Interviewer: A valine on one target helix lies against both the CDR1 and CDR2 loops of our starting nanobody. The target is the L10-interacting MYB domain-containing protein-like from Cornus florida.

Target sequence: MASQIADVEESALWSTQLERCFVDIMVEEVNKGNMPSGIFTSKCWKKIAEEFKNKTNHAYNVKQLKAKFNRLRTKHCEFSTLLNETTGFGWDAETNTVTADEETWQTYLRAHPNAKCFRKKGCENYKILGVLFNMSTATGQLHYASTQDPPNIDKE

Starting nanobody: QVQLQESGGGLVQPGGSLRLSCAASGDIYLILTMGWYRQAPGHQRELVAVKPYFGPPKYTESVKGRFTISRDNARKMVYLQMNSLKPEDTAVYYCNAEAILRSRGSDDAYDYWGQGTQVTVSS

A model of the two together, with the target as the first chain:
């Protein structure tokens, strides 16, 4: 009961657009070097809250923003587990669509019931959240490009 | 839209040292990894070192203990300190960045390359 009420409040309070704006603000702080150990200081959280209010006109307090940050971390972790530890799942990152047959879903959900939400759509902002939460996890997509031959530009 | 500018190459005696620098600029939302590759004449380009945003660097076996990659994320800089240089280290060294652009309208990351800087270790 309480978790379903929290899920309804999440949907009502956090549109995709508001979530992306929050992510973008956090990425700017990361780019400034303000997340050295994977957490933001209290001073940094106050800056994030002020910037969120300025850009969105939503005055969510630091407690609400920290709660959302933790929910994003959890969702990213759960989706990483689905993609990395199980065969039979496909992910189209452009449409954010997860594909698998029903047997694969039923088997996975017996061990990972919280992954039910991914039947409809994958983790929003997944690649960006990977930088925030787990430092270029080996999803394949983040590492395969470093093994490709570079373009040959010297022959022009 | 991304430019990678290498510097610090040159001619050095065996056992010597060089420090390569590379600056990324342009319409960059987020750089995921930065790294160095090298290509000797008649050989395929090979990875030398790569540094993710967070976490430890990775090196090809032949340079471990001699080369050190470091990254200044705020300035979008990557460095390669090359010590105890050997003639087989002679190559063109290329800076690489895996990055998401602000202007593409998607969160896909792509590889970007510098023009390269020559490192020559004369024997």
């Amino acid at each position: 009961m309480a978790s379903q009420i929290a899920d309804v409040e999440e949907s009502a309070l956090w549109s995709t657009q508001l979530e992306r704006c929050f992510v973008d603000i956090m990425v700017e702080e990361v780019n400034k070097g303000n997340m050295p150990s994977g957490i933001f200081t209290s001073k940094c959280w106050k800056k994030i809250a002020e910037e969120f209010k300025n850009k969105t006109n939503h005055a969510y307090n630091v407690k609400q923003l920290k709660a959302k940050f933790n929910r994003l971390r959890t969702k990213h972790c759960e989706f990483s587990t689905l993609l990395n530890e199980t065969t039979g799942f496909g992910w189209d990152a452009e449409t954010n669509t997860v594909t698998a047959d029903e047997e694969t879903w039923q088997t996975y959900l017996r061990a990972h019931p919280n992954a039910k939400c991914f039947r409809k759509k994958g983790c929003e902002n997944y690649k960006i959240l990977g930088v925030l939460f787990n430092m270029s996890t080996a999803t394949g997509q983040l590492h395969y490009a470093s093994t490709q031959d570079p373009p040959n530009i010297d022959k022009e | 839209q991304v430019q990678l500018q290498e510097s610090g190459g040159g001619l050095v005696q065996p056992g010597g040292s060089l420090r390569l620098s590379c600056a990324a600029s342009g319409d960059i939302y987020l750089i995921l990894t930065m790294g160095w590759y090298r290509q000797a004449p008649g050989h395929q380009r090979e990875l030398v070192a790569v540094k993710p945003y967070f976490g430890p660097p990775k090196y090809t076996e032949s340079v471990k203990g001699r080369f050190t990659i470091s990254r200044d994320n705020a300035r979008k800089m990557v460095y390669l300190q090359m010590n105890s240089l050997k003639p087989e280290d002679t190559a063109v060294y290329y800076c690489n960045a895996e990055a998401i652009l602000r202007s593409r309208g998607s969160d896909d990351a792509y590889d970007y390359w510098g023009q390269g800087t020559q490192v020559t270790v004369s024997s």

How do they meet?

Designer: Every structure and outcome here is computed, and none is measured. Numbering sequentially along each chain, that valine is the target's Val131. Around it, the binder's CDR1 covers target Val27 and Ile128, CDR2 reaches Val30, Met35 and Met135, and CDR3 forms salt bridges with Arg20, Glu28 and Lys127.

Interviewer: The first step changes the binder's Leu30 to Phe, Thr33 to Ile and Gly55 to Phe. What happens?

Designer: In CDR1, Leu30 rests on target Val27 and Val131, while Thr33, like Gly55 in CDR2, has no lasting contact. Predicted affinity decreases, so the starting design stays. The variant cannot be placed reliably, which leaves crowding by the larger side chains only a guess.

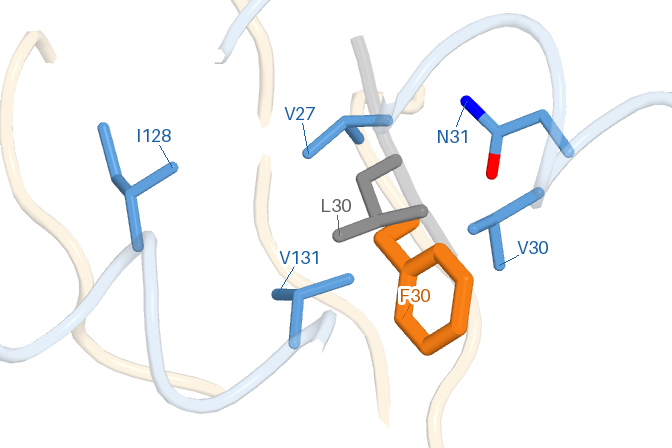
Leu30 to Phe near target Val27 and Val131, with the old side chain gray, the new one orange and target residues blue. In every panel, a dashed line is a polar contact in that particular model; the discussion ignores those that don't recur across predictions.

Interviewer: What about Tyr53 to Asp with Phe54 to Tyr, in CDR2?

Designer: Tyr53 touches target Val30 and Val131 and hydrogen-bonds to the Val30 backbone; Phe54 lies against Met35, Val131 and Met135. The pair decreases predicted affinity. No dependable complex emerges, but added charge and polarity may suit this greasy patch poorly.

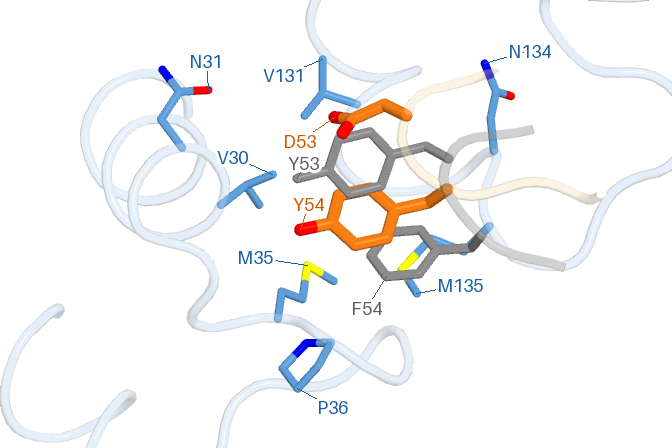
Tyr53 to Asp and Phe54 to Tyr, beside target Val30, Met35, Val131 and Met135.

Interviewer: And Glu98 to Asn with Ala99 to Pro, in CDR3?

Designer: Glu98 touches target Leu142, and Ala99 has no regular partner. Predicted affinity decreases. The new arrangement is uncertain, though proline could distort the base of the loop.

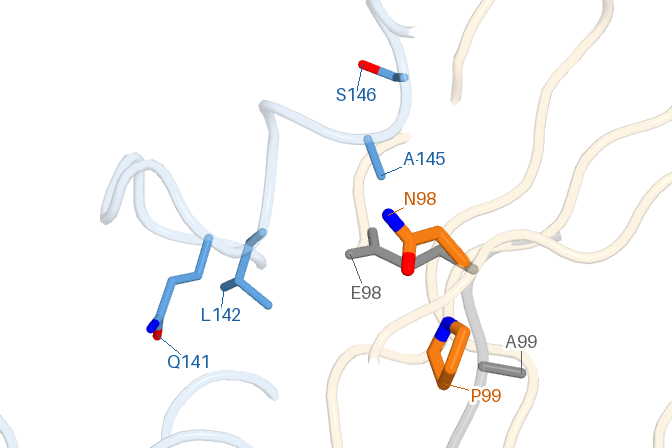
Glu98 to Asn and Ala99 to Pro, overlaid on the earlier pose near target Leu142 and Ala145.

Interviewer: How does Ile100 to Leu fare alone?

Designer: This CDR3 isoleucine only grazes target Ile128, yet predicted affinity decreases. Without a trustworthy pose, the contacts cannot explain why.

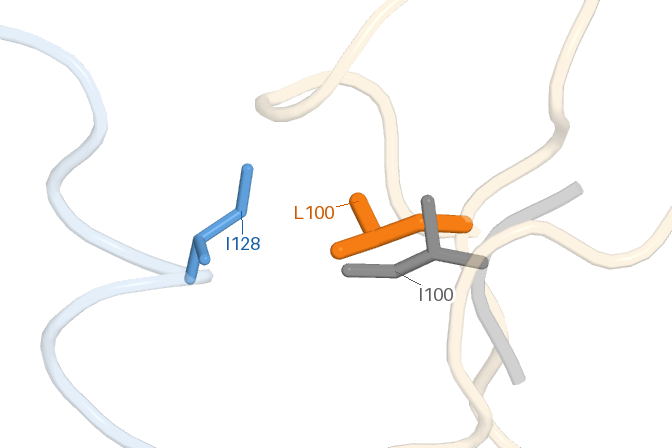
Ile100 to Leu beside target Ile128.

Interviewer: What does Tyr53 to His do?

Designer: Tyr53 sits on target Val30 and Val131, bonded to the Val30 backbone. Predicted affinity increases greatly, making this the best design so far. His53 keeps both valine contacts without that hydrogen bond. The binder shifts, bringing its framework Tyr37 onto target Ala145 and its Leu47 onto Tyr144, while its Asp108 loses the salt bridge to Lys127. The smaller ring probably allows better seating.

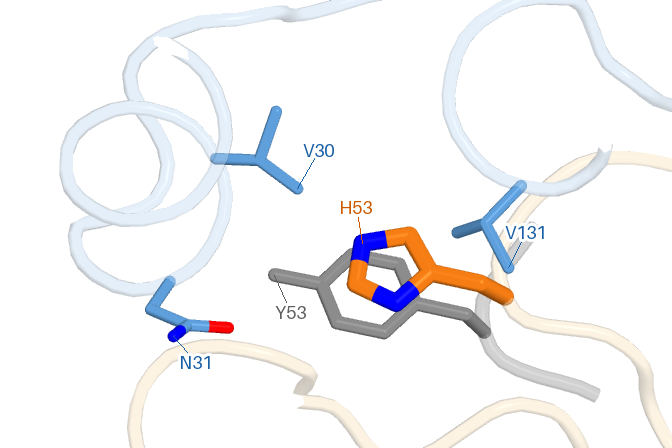
Tyr53 to His with target Val30, Asn31 and Val131.

Interviewer: With His53 carried forward, what about Leu30 to Ile, Glu98 to Gln and Asp108 to Trp?

Designer: Leu30 now touches target Val27, Ile128 and Val131, Glu98 meets His143, and Asp108 brushes Lys127. There is a large decrease in predicted affinity. The variant has no reliable placement, and no single replacement can be blamed.

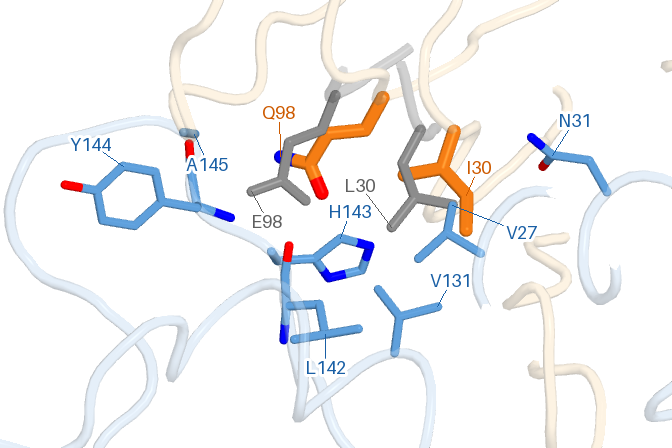
Leu30 to Ile and Glu98 to Gln, with target Val27, Val131 and His143.

Interviewer: Suppose CDR1 takes Tyr29 to Asn, Leu30 to Arg and Leu32 to Thr?

Designer: Tyr29 hydrogen-bonds to target Asp24 and covers Val27 and Ile128. Leu30 shares that hydrophobic patch, and Leu32 touches Lys127 and Val131. Predicted affinity decreases sharply. The complex is too uncertain to read, but polar side chains plausibly cover this surface badly.

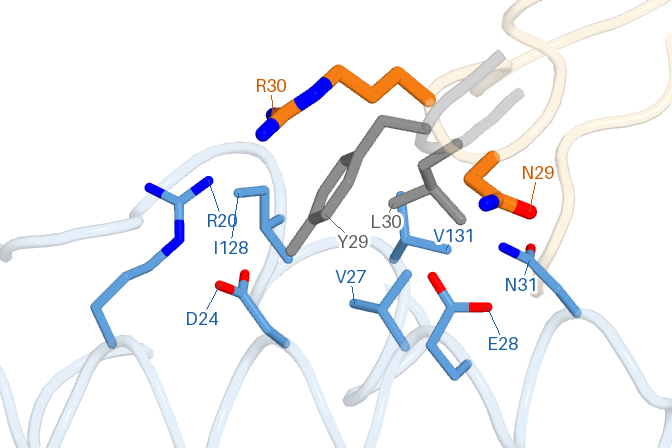
Tyr29 to Asn and Leu30 to Arg, overlaid on the earlier pose near target Asp24, Val27 and Ile128.

Interviewer: What follows from Leu30 to Gly with Pro52 to Val?

Designer: Leu30 lies on target Val27, Ile128 and Val131, and Pro52 in CDR2 touches Leu142. Predicted affinity increases, and both replacements are kept. Gly30 only skims Asn31 and Val131, while Val52 meets Asn134, Met135 and Ser136. The binder moves off Tyr144 and Ala145, and its Leu32, Val50 and Phe54 gain target Gly130, Thr137 and Gly38, respectively. Together, the replacements may let CDR2 settle against the target's loops.

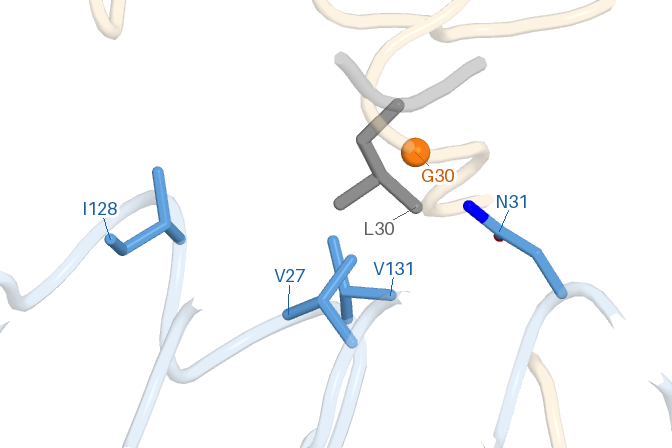
Leu30 to Gly with target Val27, Asn31, Ile128 and Val131.

Interviewer: From there, how about Tyr29 to Thr, Val52 to Ile and Phe54 to Gly?

Designer: Tyr29 holds target Asp24, Val27 and Ile128, Val52 lies along Asn134 to Ser136, and Phe54 touches Gly38, Phe133 and Met135. This step decreases predicted affinity. In a shifted pose, Thr29 loses Asp24 and Val27, Ile52 trades Ser136 for Leu142, and Gly54 hardly reaches the target. Removing both rings probably costs useful packing.

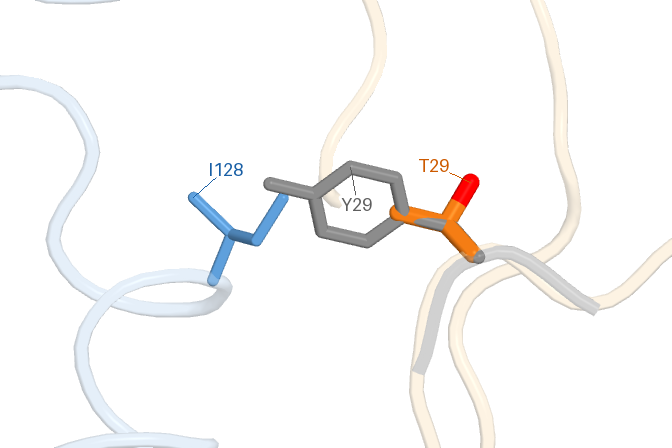
Tyr29 to Thr near target Ile128, with the old binder overlaid on the new pose.

Interviewer: And Asp108 to Glu by itself?

Designer: At this stage Asp108 in CDR3 has no consistent target partner. Predicted affinity is essentially unchanged, so Asp stays. The longer glutamate finds no partner either.

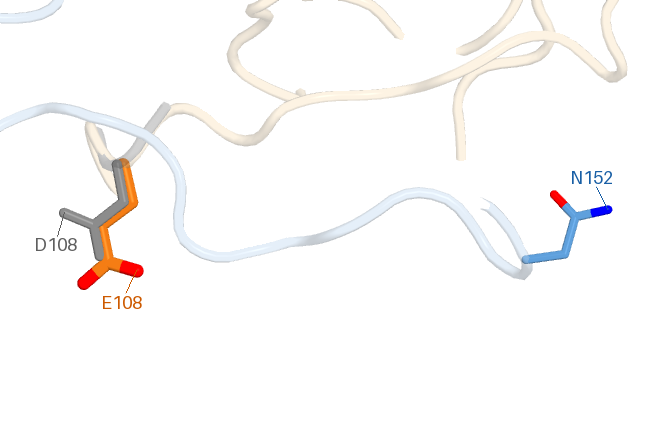
Asp108 to Glu with target Asn152.

Interviewer: What comes of Phe54 to Ile, Ala99 to Val and Gly105 to Arg?

Designer: Phe54 rests on target Gly38, Phe133 and Met135, while neither CDR3 residue has a lasting contact. Predicted affinity increases, and all three join the best design so far. Ile54 keeps Gly38 and Met135; Val99 and Arg105 remain unengaged. As the binder shifts, its His53 gains a hydrogen bond to the Val131 backbone and its Asp107 meets Lys127, although its Arg104 nears the similarly charged target Arg20. A closer CDR2 fit may help, but the credit cannot be divided.

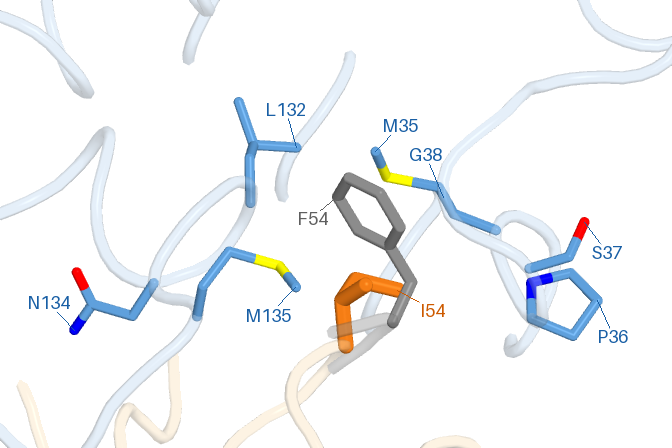
Phe54 to Ile among target Met35, Gly38, Leu132 and Met135.

Interviewer: On that design, what does Tyr110 to Asp do?

Designer: Tyr110 in CDR3 makes no persistent target contact. Predicted affinity stays about level, and Tyr is retained. Asp110 is equally unengaged, though a shift brings binder Tyr37 against target Leu142.

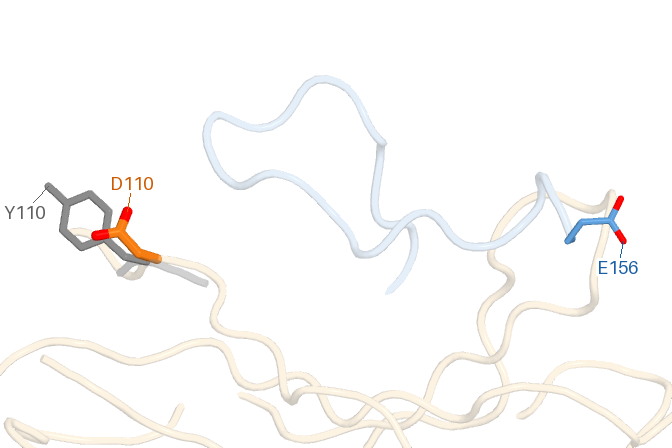
Tyr110 to Asp with target Glu156.

Interviewer: And Tyr29 to Asp with Tyr110 to Lys?

Designer: Tyr29 bonds to target Asp24, covers Val27 and Ile128, and reaches Asn31 through its backbone; Tyr110 has no partner. Predicted affinity decreases greatly. Neither new residue holds the target, and the binder shifts, losing target Thr137 and the salt bridge from its Arg102 to Glu28. Position 29 is the likelier cause, since aspartate lacks the ring and could be repelled by Asp24.

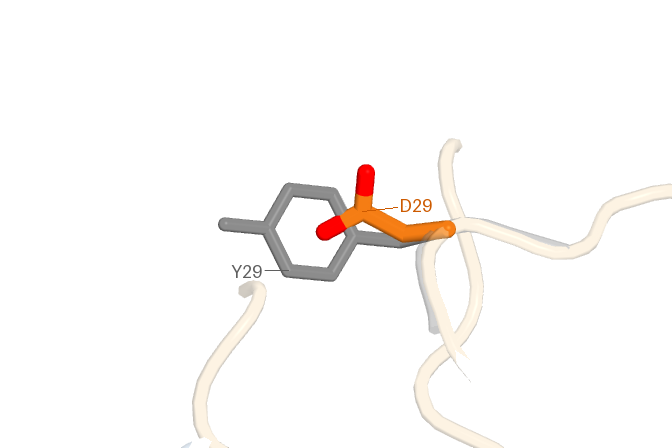
Tyr29 to Asp, with the old binder overlaid on the new pose.

Interviewer: How do Gly30 to Thr and Val52 to Ile fare?

Designer: Gly30 skims target Asn31 and Val131, and Val52 fits against Asn134, Met135 and Thr137. The decrease in predicted affinity is large. Thr30 gains Val27 and a hydrogen bond to Asn31, and Ile52 reaches Ser136 and Leu142. However, the binder moves, losing target Gly130, Thr137 and the Glu28 salt bridge. Added bulk seems to buy local contacts at the expense of the overall fit.

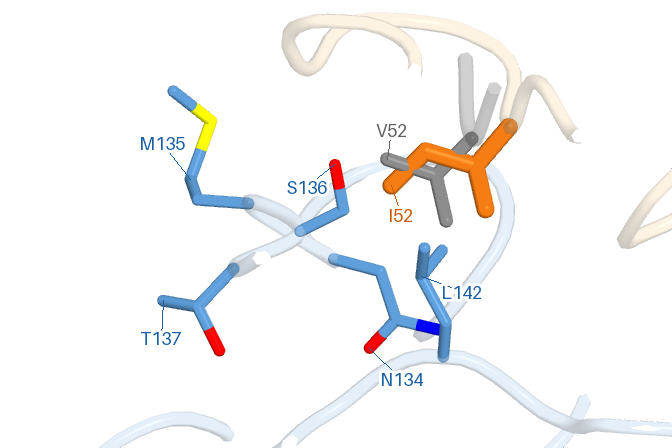
Val52 to Ile with target Asn134, Met135, Ser136, Thr137 and Leu142.

Interviewer: What about Tyr110 to Trp?

Designer: Tyr110 again starts without a firm target contact. Predicted affinity holds roughly steady, and Tyr remains. Trp110 finds nothing to rest on either, suggesting that this position lies outside the working interface.

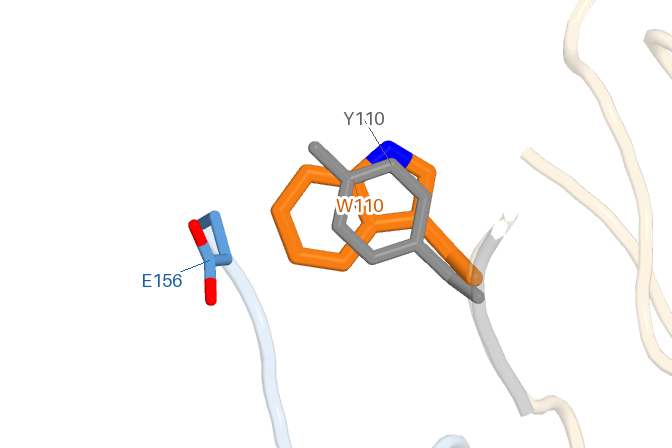
Tyr110 to Trp with target Glu156.

Interviewer: What happens with Val52 to Ala, Ile54 to Phe and Arg104 to Pro?

Designer: Val52 touches target Asn134, Met135 and Thr137, Ile54 touches Gly38 and Met135, and Arg104 in CDR3 sits near Arg20. Predicted affinity decreases steeply. Ala52 keeps only Asn134, Phe54 adds Leu132 and Phe133, and binder His53 loses its bond to Val131. Pro104 is unengaged, but binder Arg105 now approaches Arg20 while pairing with Asp24. A disturbed CDR2 fit may outweigh the gains.

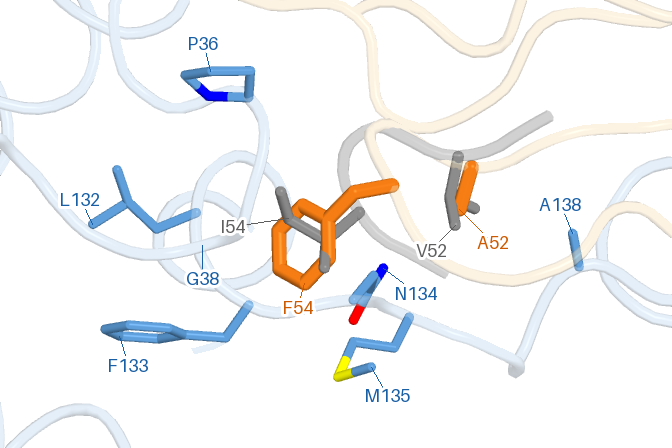
Val52 to Ala and Ile54 to Phe, with target Gly38, Phe133, Asn134 and Met135.

Interviewer: And Val52 to Pro, Ile54 to Tyr and Asp108 to Glu?

Designer: Val52 and Ile54 have those same contacts around target Met135, and Asp108 pairs with Lys127 again in this design. Together the replacements greatly decrease predicted affinity. Pro52 trades Asn134 for Ser136, and Tyr54 hydrogen-bonds to the Met35 backbone, while binder His53 loses its bonds to Met35 and Val131. Glu108 leaves Lys127 to the binder's Glu98. Displacing His53 is a plausible cause.

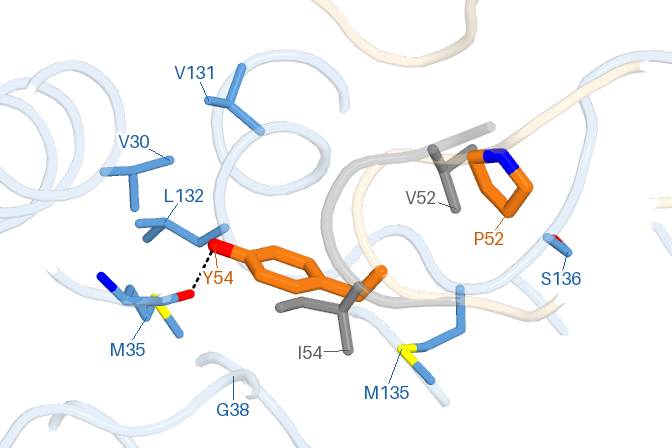
Val52 to Pro and Ile54 to Tyr, with target Met35, Gly38, Val131 and Met135.

Interviewer: Which design is best overall?

Designer: The one combining Leu30 to Gly, Pro52 to Val, Tyr53 to His, Phe54 to Ile, Ala99 to Val and Gly105 to Arg. Its predicted affinity is far above that of the starting design, and its interface is modelled with confidence.

Final sequence: QVQLQESGGGLVQPGGSLRLSCAASGDIYGILTMGWYRQAPGHQRELVAVKVHIGPPKYTESVKGRFTISRDNARKMVYLQMNSLKPEDTAVYYCNAEVILRSRRSDDAYDYWGQGTQVTVSS

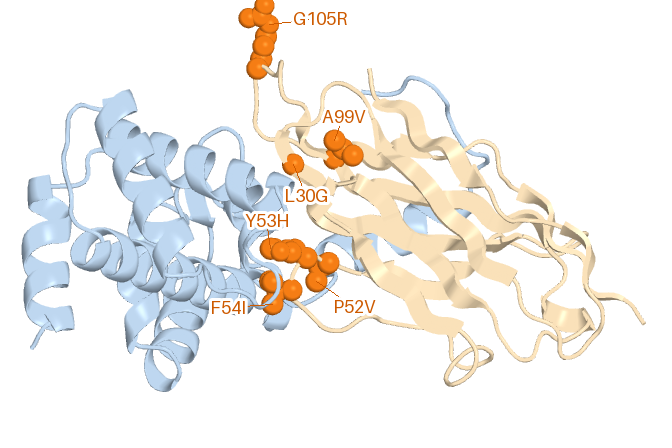
The whole final complex, with the target pale blue, the binder pale orange and side chains that differ from the start as orange spheres.

Interviewer: So what does this target want from a binder?

Designer: The predictions favor a CDR1 with Tyr29, whose ring covers target Val27 and Ile128 while its hydroxyl reaches Asp24, a tiny Gly30, and a hydrophobic Leu32 against Gly130 and Val131. In CDR2 they favor moderate size: Val52 along target Asn134, Met135 and Thr137, Ile54 against Gly38 and Met135, and His53 bonding to the backbones of Met35 and Val131. Only His53 shows its benefit in isolation. In CDR3, Ile100 rests on target Ile128 and is preferred to leucine, while Arg102, Asp107 and Asp108 complement the charges of target Glu28, Arg20 and Lys127.

Changing binder position 110 offers little. Judging from combined replacements, the predictions argue against small polar residues at 29, added bulk at 30, and changes at 52 and 54 that pull His53 off the target's backbone, even when they create new contacts.